# Side-chain changes in a minibinder against the MIB2 MIB/HERC2 domain

The target was the MIB/HERC2 domain of the rat E3 ubiquitin-protein ligase MIB2. Its site comprised a patch of β-strands and the neighbouring loops.

Target sequence: MDLDPHAGVQVGMRVVRGMDWKWGQQDGGEGGVGTVVELGRHGSPSTPDRTVVVQWDQGTRTNYRAGYQGAHDLLLYDNA

Starting binder, a helical design of 70 residues: SGVFDRLHEMYQASGGSPRAMIAAAERELRALRREARRGFSSPAERQEFEDDRAIIFFHLIEHRRQLARQ

Here is the predicted structure of the unmutated complex.
Amino acid sequence: MDLDPHAGVQVGMRVVRGMDWKWGQQDGGEGGVGTVVELGRHGSPSTPDRTVVVQWDQGTRTNYRAGYQGAHDLLLYDNA
Amino acid sequence: SGVFDRLHEMYQASGGSPRAMIAAAERELRALRREARRGFSSPAERQEFEDDRAIIFFHLIEHRRQLARQ
């Protein structure tokens, strides 16, 4: 079991769709870049542990899996 | 749980409609509250409930915010 609740993802990181992406064009399409704006927390009305909130440059803002149920929706974008 | 997936599937099906997402999240919340009245038989079951509740409220708050910006 991975004890890192967000698989190394931090607020401010730039991201692209990852290996388990199944959310269509929420990111604006392959190559679309977003920014992590919130990390999920246990016991809060925010998104749960191992999920994060992304603000995509194209406008969409929603939560994604960063280890939630073993899935990784995001990859780090190196040239933020 | 399947709440995460069901709400994302509604997002894709509705073209990101804030009103559709709010309605879907409200349906999920009603269902979750019905299940919660039975109580929890384990810490794992309680954790799943808390995760599901967090996912639902995230979508309610986010999509209400998006609607207000339109």
């Amino acid at each position: 079991m991975d004890l890192d609740p967000h698989a190394g993802v931090q607020v401010g990181m730039r991201v692209v769709r990852g290996m388990d992406w199944k959310w269509g064009q929420q990111d604006g399409g392959e190559g679309g870049v977003g920014t992590v704006v919130e990390l999920g927390r246990h016991g809060s009305p925010s998104t749960p542990d191992r999920t994060v909130v992304v603000q995509w440059d194209q406008g969409t803002r929603t939560n994604y899996r960063a280890g939630y149920q073993g899935a990784h929706d995001l990859l780090l974008y190196d040239n933020a | 749980s399947g709440v995460f997936d069901r709400l994302h599937e509604m997002y894709q099906a509705s073209g990101g409609s804030p009103r559709a997402m709010i309605a879907a999240a409200e349906r999920e919340l009603r269902a979750l509250r019905r299940e919660a009245r039975r109580g929890f038989s384990s810490p794992a079951e309680r954790q799943e409930f808390e995760d599901d509740r967090a996912i639902i409220f995230f979508h309610l708050i986010e999509h209400r915010r998006q609607l207000a910006r339109q």

The target's strands presented Val53 and the stretch from Thr60 to Arg65, while its loops supplied Lys22, Trp23, Gln26 and the region from His42 to Pro48.

All structures and outcomes were computational predictions, and nothing was measured in a laboratory. Each variant was made from, and compared with, the best design so far, called the current lead.

## Phe4Gln

Phe4, in binder helix 1, lay against target Trp23, Asn63, Tyr64, Arg65 and Tyr68. Swapping in glutamine gave a weaker predicted binder. The variant could not be placed reliably on the target, probably because a flexible amide substituted poorly for a ring among aromatic neighbours.

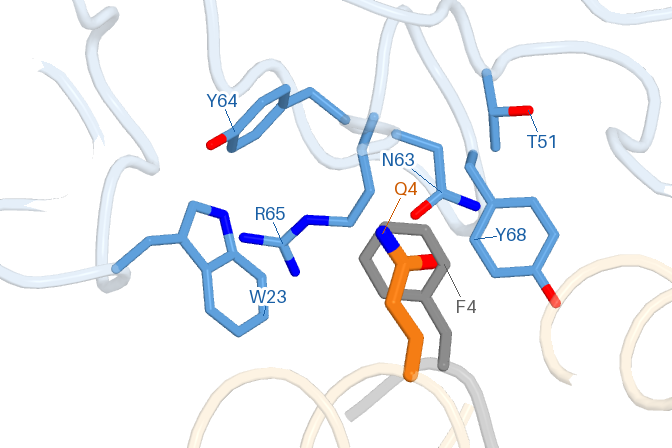
Phe4Gln near target Trp23, Tyr64 and Tyr68, with the old side chain gray, the new one orange and target residues blue. Each close-up shows one of several predicted models, with close polar atoms joined by dashes; a bond that most other predictions lack is treated as absent in the text.

## Ser1Thr and Ala54Lys

Binder Ser1 made a backbone hydrogen bond to target Gln69, and Ala54, in helix 3, grazed the target's Ser44–Pro48 loop. Together the changes hurt predicted binding, and the binding mode became uncertain. Lysine may have crowded the loop, although neither change was tried alone.

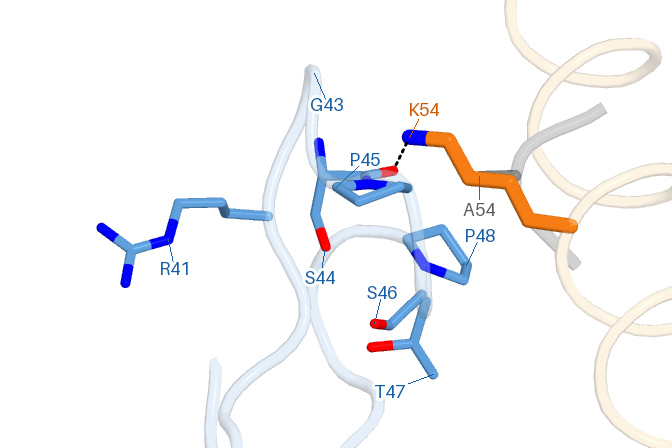
Ala54Lys beside the target loop containing Ser44, Ser46 and Pro48.

## Tyr11Trp

Tyr11, in binder helix 1, rested on target Gln26 and Thr60. Once tryptophan took its place, binding was expected to decrease relative to the current lead. No dependable complex emerged, suggesting that the larger ring was hard to accommodate.

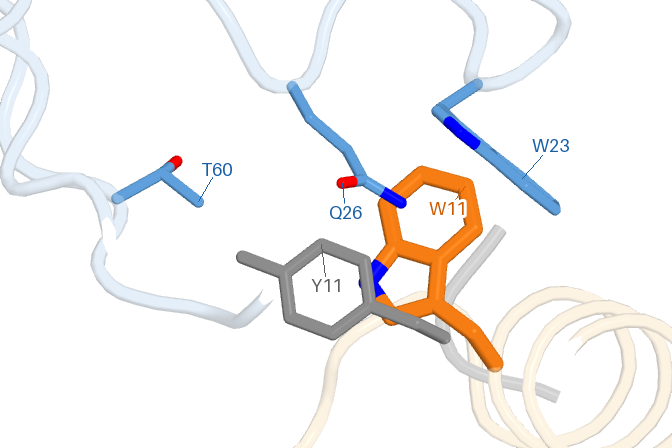
Tyr11Trp laid onto the earlier design's pose, with target Trp23, Gln26 and Thr60.

## Tyr11Asn

The same tyrosine, against target Gln26 and Thr60, was changed to the smaller asparagine. This variant was predicted to be affinity-enhancing and became the current lead. Asn11 only brushed target Gln26 and Thr62, and binder Arg65 no longer sat near target Arg61. Relief of that like-charge repulsion may have contributed.

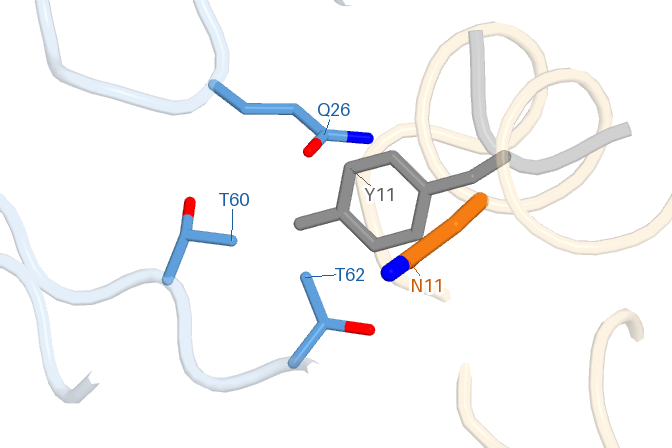
Tyr11Asn with target Gln26, Thr60 and Thr62.

## His8Ala

His8, in binder helix 1, contacted target Trp23 and Tyr64 and hydrogen-bonded to Gln26 and Asn63, including the latter's backbone. Alanine was expected to weaken the complex. The binder shifted, placing Ala8 against target Lys22 and Trp23. Binder Asp5 gained a salt bridge to target Arg65, while binder Glu62 lost its bridge to target Arg61. Histidine's hydrogen bonds had probably held the helix in register.

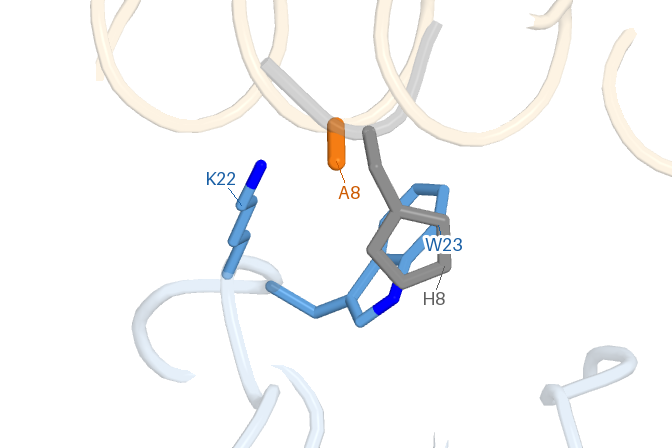
His8Ala with target Lys22 and Trp23, the old binder laid onto the new pose.

## Asn11Tyr and Glu50Gln

Binder Asn11 lightly touched target Gln26 and Thr62, and Glu50, in helix 3, just reached target His42. For this binder, the pair greatly helped predicted binding, and the variant became the current lead. Tyr11 returned to target Gln26 and Thr60, while Gln50 had no persistent partner.

Restoring tyrosine left Glu50Gln as the only difference from the start, so the gain over that design belonged to position 50. Direct contacts did not explain it, although removing a negative charge may have let helix 3 settle against the target loop.

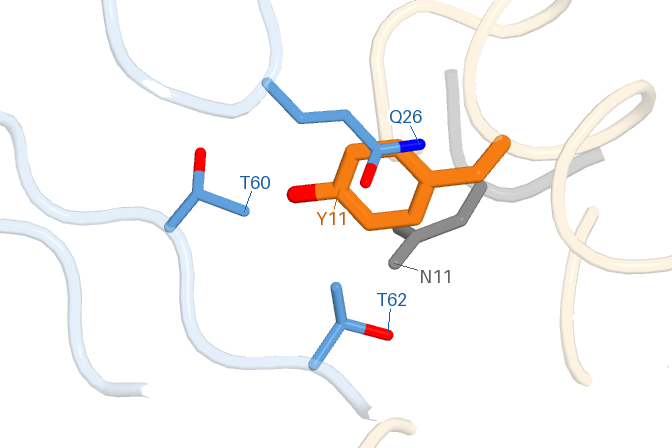
Asn11Tyr with target Gln26, Thr60 and Thr62.

## Glu35Ala and Gln50Glu

Neither Glu35, in binder helix 2, nor Gln50 engaged the target steadily. Swapping in alanine and glutamate produced a much weaker predicted binder. Glu50 again skimmed target His42, and binder Ala54 lost its packing against target Ser46 and Pro48. The restored charge was the likelier cause, though Glu35Ala may have contributed.

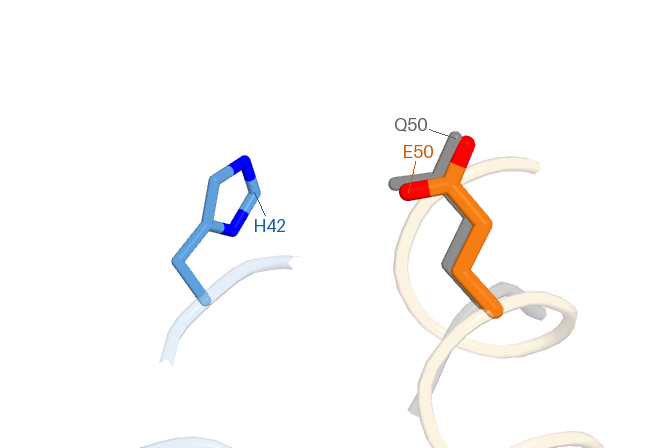
Gln50Glu with target His42.

## Arg33Glu and Gln66Arg

Binder Arg33, in helix 2, and Gln66, in helix 3, had no lasting target contacts. The combined change hurt modelled binding. Neither new residue engaged the target, but binder Ala54 lost its packing on target Ser46 and binder Asp5 gained contact with target Trp23. These small rearrangements offered no clear explanation.

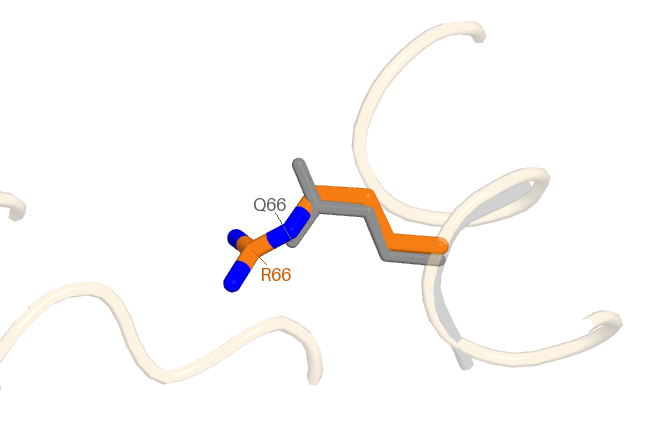
Gln66Arg, with no target residue close enough to be drawn.

## Arg38Lys and Gln50Glu

Binder Arg38, in helix 2, lacked a steady target partner, as did Gln50. With both changes in place, binding was expected to fall far below that of the current lead. The binder's placement became uncertain. Because lysine preserved the charge at position 38, glutamate at 50 was again the more plausible cause.

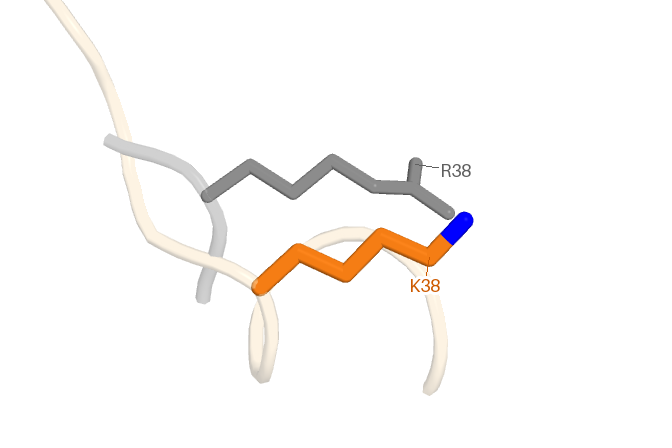
Arg38Lys, with no target residue near enough to show.

## Phe4Ala

Binder Phe4, nestled among target Trp23, Asn63, Tyr64, Arg65 and Tyr68, was cut back to alanine. The variant was predicted to be strongly affinity-lowering and had no well-defined pose. A methyl group presumably left most of the ring's space empty.

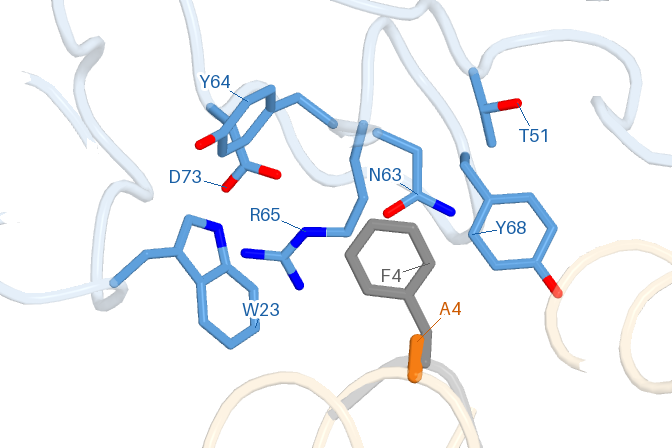
Phe4Ala laid onto the earlier design's pose, near target Trp23, Tyr64 and Tyr68.

## Ala24Phe and Glu62Gln

Binder Ala24, in helix 2, made no consistent target contact, whereas Glu62, in helix 3, lay against target Arg61 in a salt bridge. The pair was expected to weaken the complex severely, and no reliable arrangement was found. Either the lost charge pairing or new bulk disturbing the binder's helices could have been responsible.

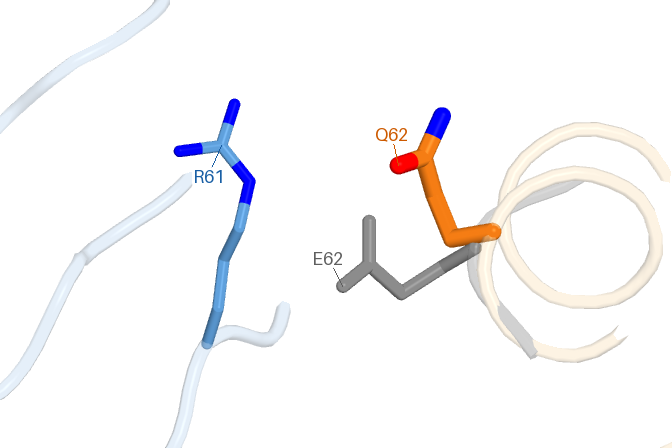
Glu62Gln laid onto the earlier design's pose, with target Arg61.

## Phe58Glu

Phe58, in binder helix 3, covered target Ser46, Val53, Thr62 and Asn63. For this binder, glutamate greatly hindered predicted binding, leaving the docking unresolved. The change probably removed nonpolar packing and put a charge where shedding water would be costly.

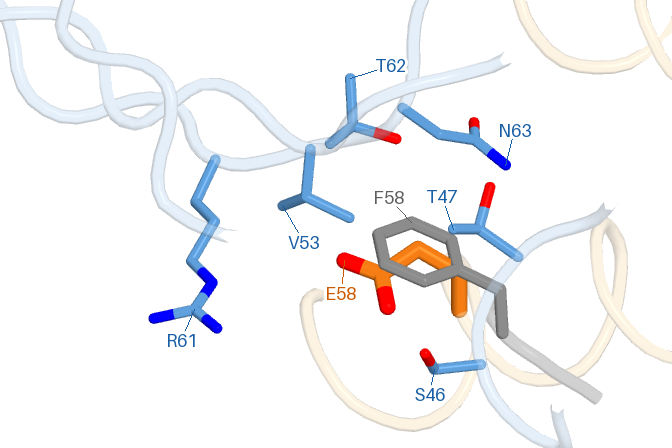
Phe58Glu near target Ser46, Val53, Thr62 and Asn63.

## His8Trp

Binder His8 combined packing on target Trp23 and Tyr64 with hydrogen bonds to Gln26 and Asn63. Swapping in tryptophan gave a far weaker predicted binder. Trp8 touched target Trp23, Gln26, Thr62 and Asn63 without those bonds, and binder His59 also lost its bond to Asn63. A larger ring apparently could not replace histidine's polar geometry.

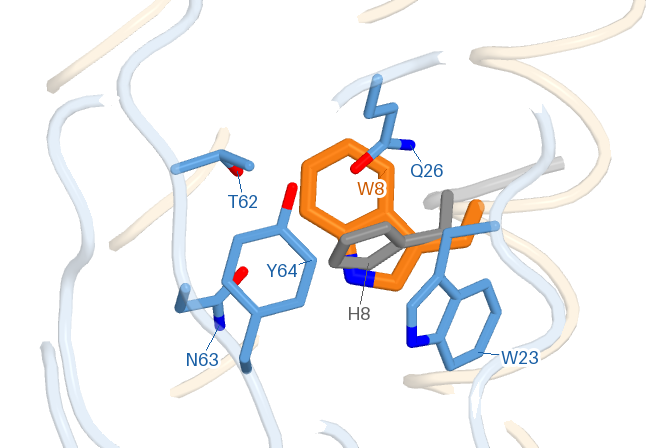
His8Trp with target Trp23, Gln26, Thr62, Asn63 and Tyr64.

## Gln12Arg and His59Gln

Binder Gln12, in helix 1, leaned on target Trp23, and His59, in helix 3, hydrogen-bonded to target Asn63. The changes hurt predicted binding badly, and no trustworthy pose remained. Either contact might have been disrupted, and the effects could not be separated.

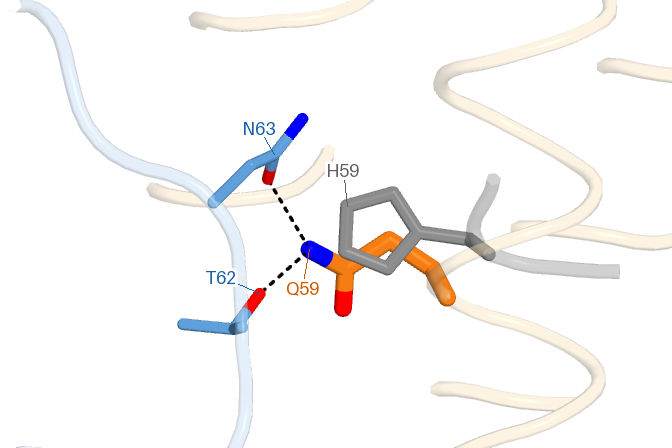
His59Gln with target Thr62 and Asn63.

## His8Pro and His59Gln

Both binder histidines hydrogen-bonded to target Asn63, and His8 also to target Gln26. Once both were replaced, binding was expected to decrease sharply. Gln59 kept a bond to Asn63, but Pro8 merely rested against target Lys22 and Trp23, and binder Phe4 lost contact with target Asn63 and Tyr64. Proline, which distorts helices and lacks histidine's polar groups, was the likelier cause.

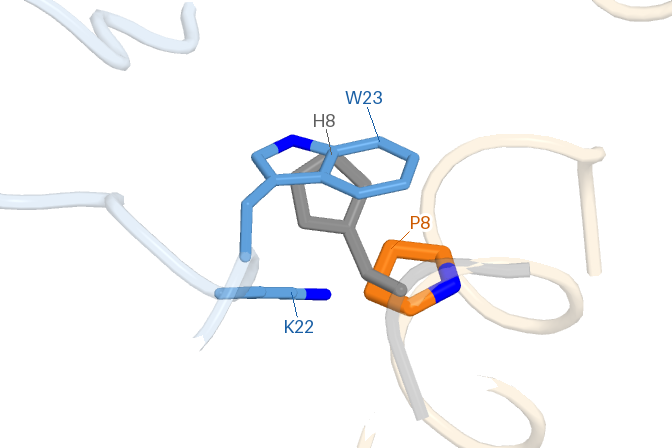
His8Pro with target Lys22 and Trp23, the old binder laid onto the new pose.

## Phe57Gln

Phe57, in binder helix 3, made only glancing contact with target Pro45 and Ser46. The glutamine variant was computed to be strongly affinity-lowering. Gln57 still grazed Pro45, while binder Ala54 traded target Pro48 for Thr47. The ring may have helped position helix 3 against the loop despite touching little itself.

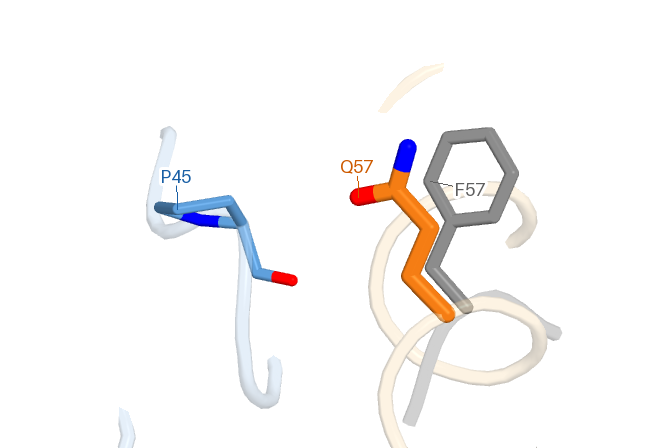
Phe57Gln with target Pro45.

## Phe4Asn and Asp51Glu

Binder Phe4 sat among target Trp23, Asn63, Tyr64, Arg65 and Tyr68, and Asp51, in helix 3, met target Pro48 and Tyr68. The pair was expected to weaken the complex greatly. Glu51 retained both partners, whereas Asn4 scarcely reached target Trp23, Asn63 and Arg65. Loss of the ring probably dominated, consistent with the other changes at position 4.

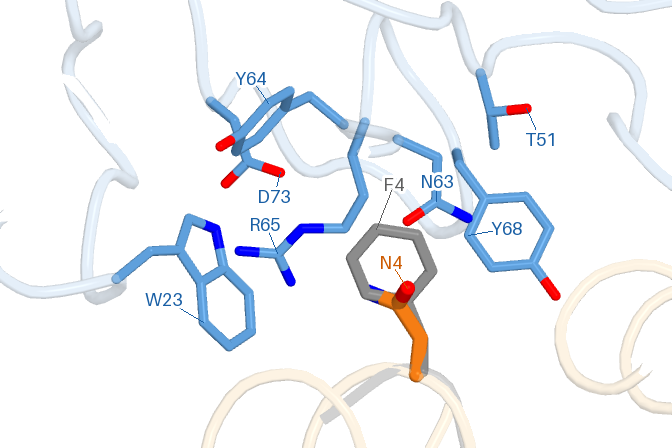
Phe4Asn near target Trp23, Asn63, Tyr64, Arg65 and Tyr68.

## Glu45Ala

Glu45, in binder helix 3, had no regular target partner. For this binder, alanine was predicted to be binding-neutral, and it was not carried forward. Ala45 likewise made no steady contact, which probably explained the tolerance, although binder Arg65 again approached target Arg61.

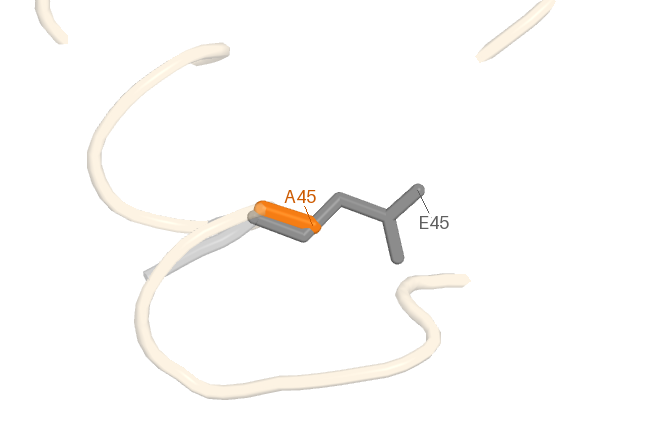
Glu45Ala, with no target residue within drawing range.

## Asp5Asn

Asp5, in binder helix 1, formed a salt bridge with target Lys22. Swapping in asparagine left predicted binding about level with the current lead, which was retained. Asn5 lay against target Trp23 instead, suggesting that the bridge contributed little or that the new packing compensated.

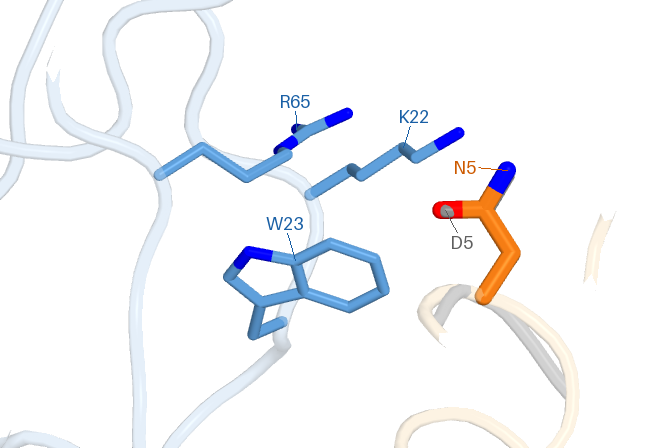
Asp5Asn with target Lys22, Trp23 and Arg65.

## The best design

Final binder sequence: SGVFDRLHEMYQASGGSPRAMIAAAERELRALRREARRGFSSPAERQEFQDDRAIIFFHLIEHRRQLARQ

The best design came from the Asn11Tyr and Glu50Gln variant and differed from the start only by Glu50Gln. Its predicted binding was far better, with a confidently modelled interface formed by helices 1 and 3.

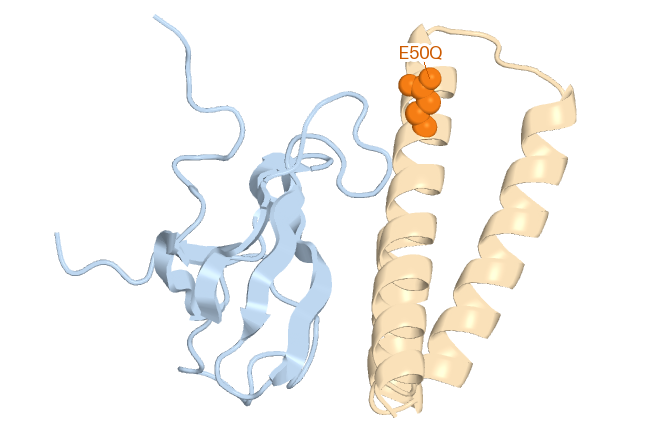
The final complex, with the target pale blue, the binder pale orange and the Glu50Gln side chain as orange spheres.

## What the predictions favoured

In binder helix 1, the predictions favoured phenylalanine at position 4, among target Trp23, Tyr64 and Tyr68, and histidine at 8, hydrogen-bonded to target Gln26 and Asn63. Position 5 accepted aspartate or asparagine. At 11, asparagine outperformed tyrosine alongside Glu50 but was never tried with Gln50.

In helix 3, they favoured phenylalanine at 58 over target Val53 and Thr62, another at 57 beside the loop, and neutral glutamine at 50. Evidence from paired changes, and therefore less certain, supported a small residue at 54, histidine at 59 facing target Asn63, and an acid at 62 facing target Arg61.

The predictions argued against small or polar replacements at binder position 4, loss of the hydrogen bonds at 8, tryptophan at 11, glutamine at 57, and negative charge at 50 or 58.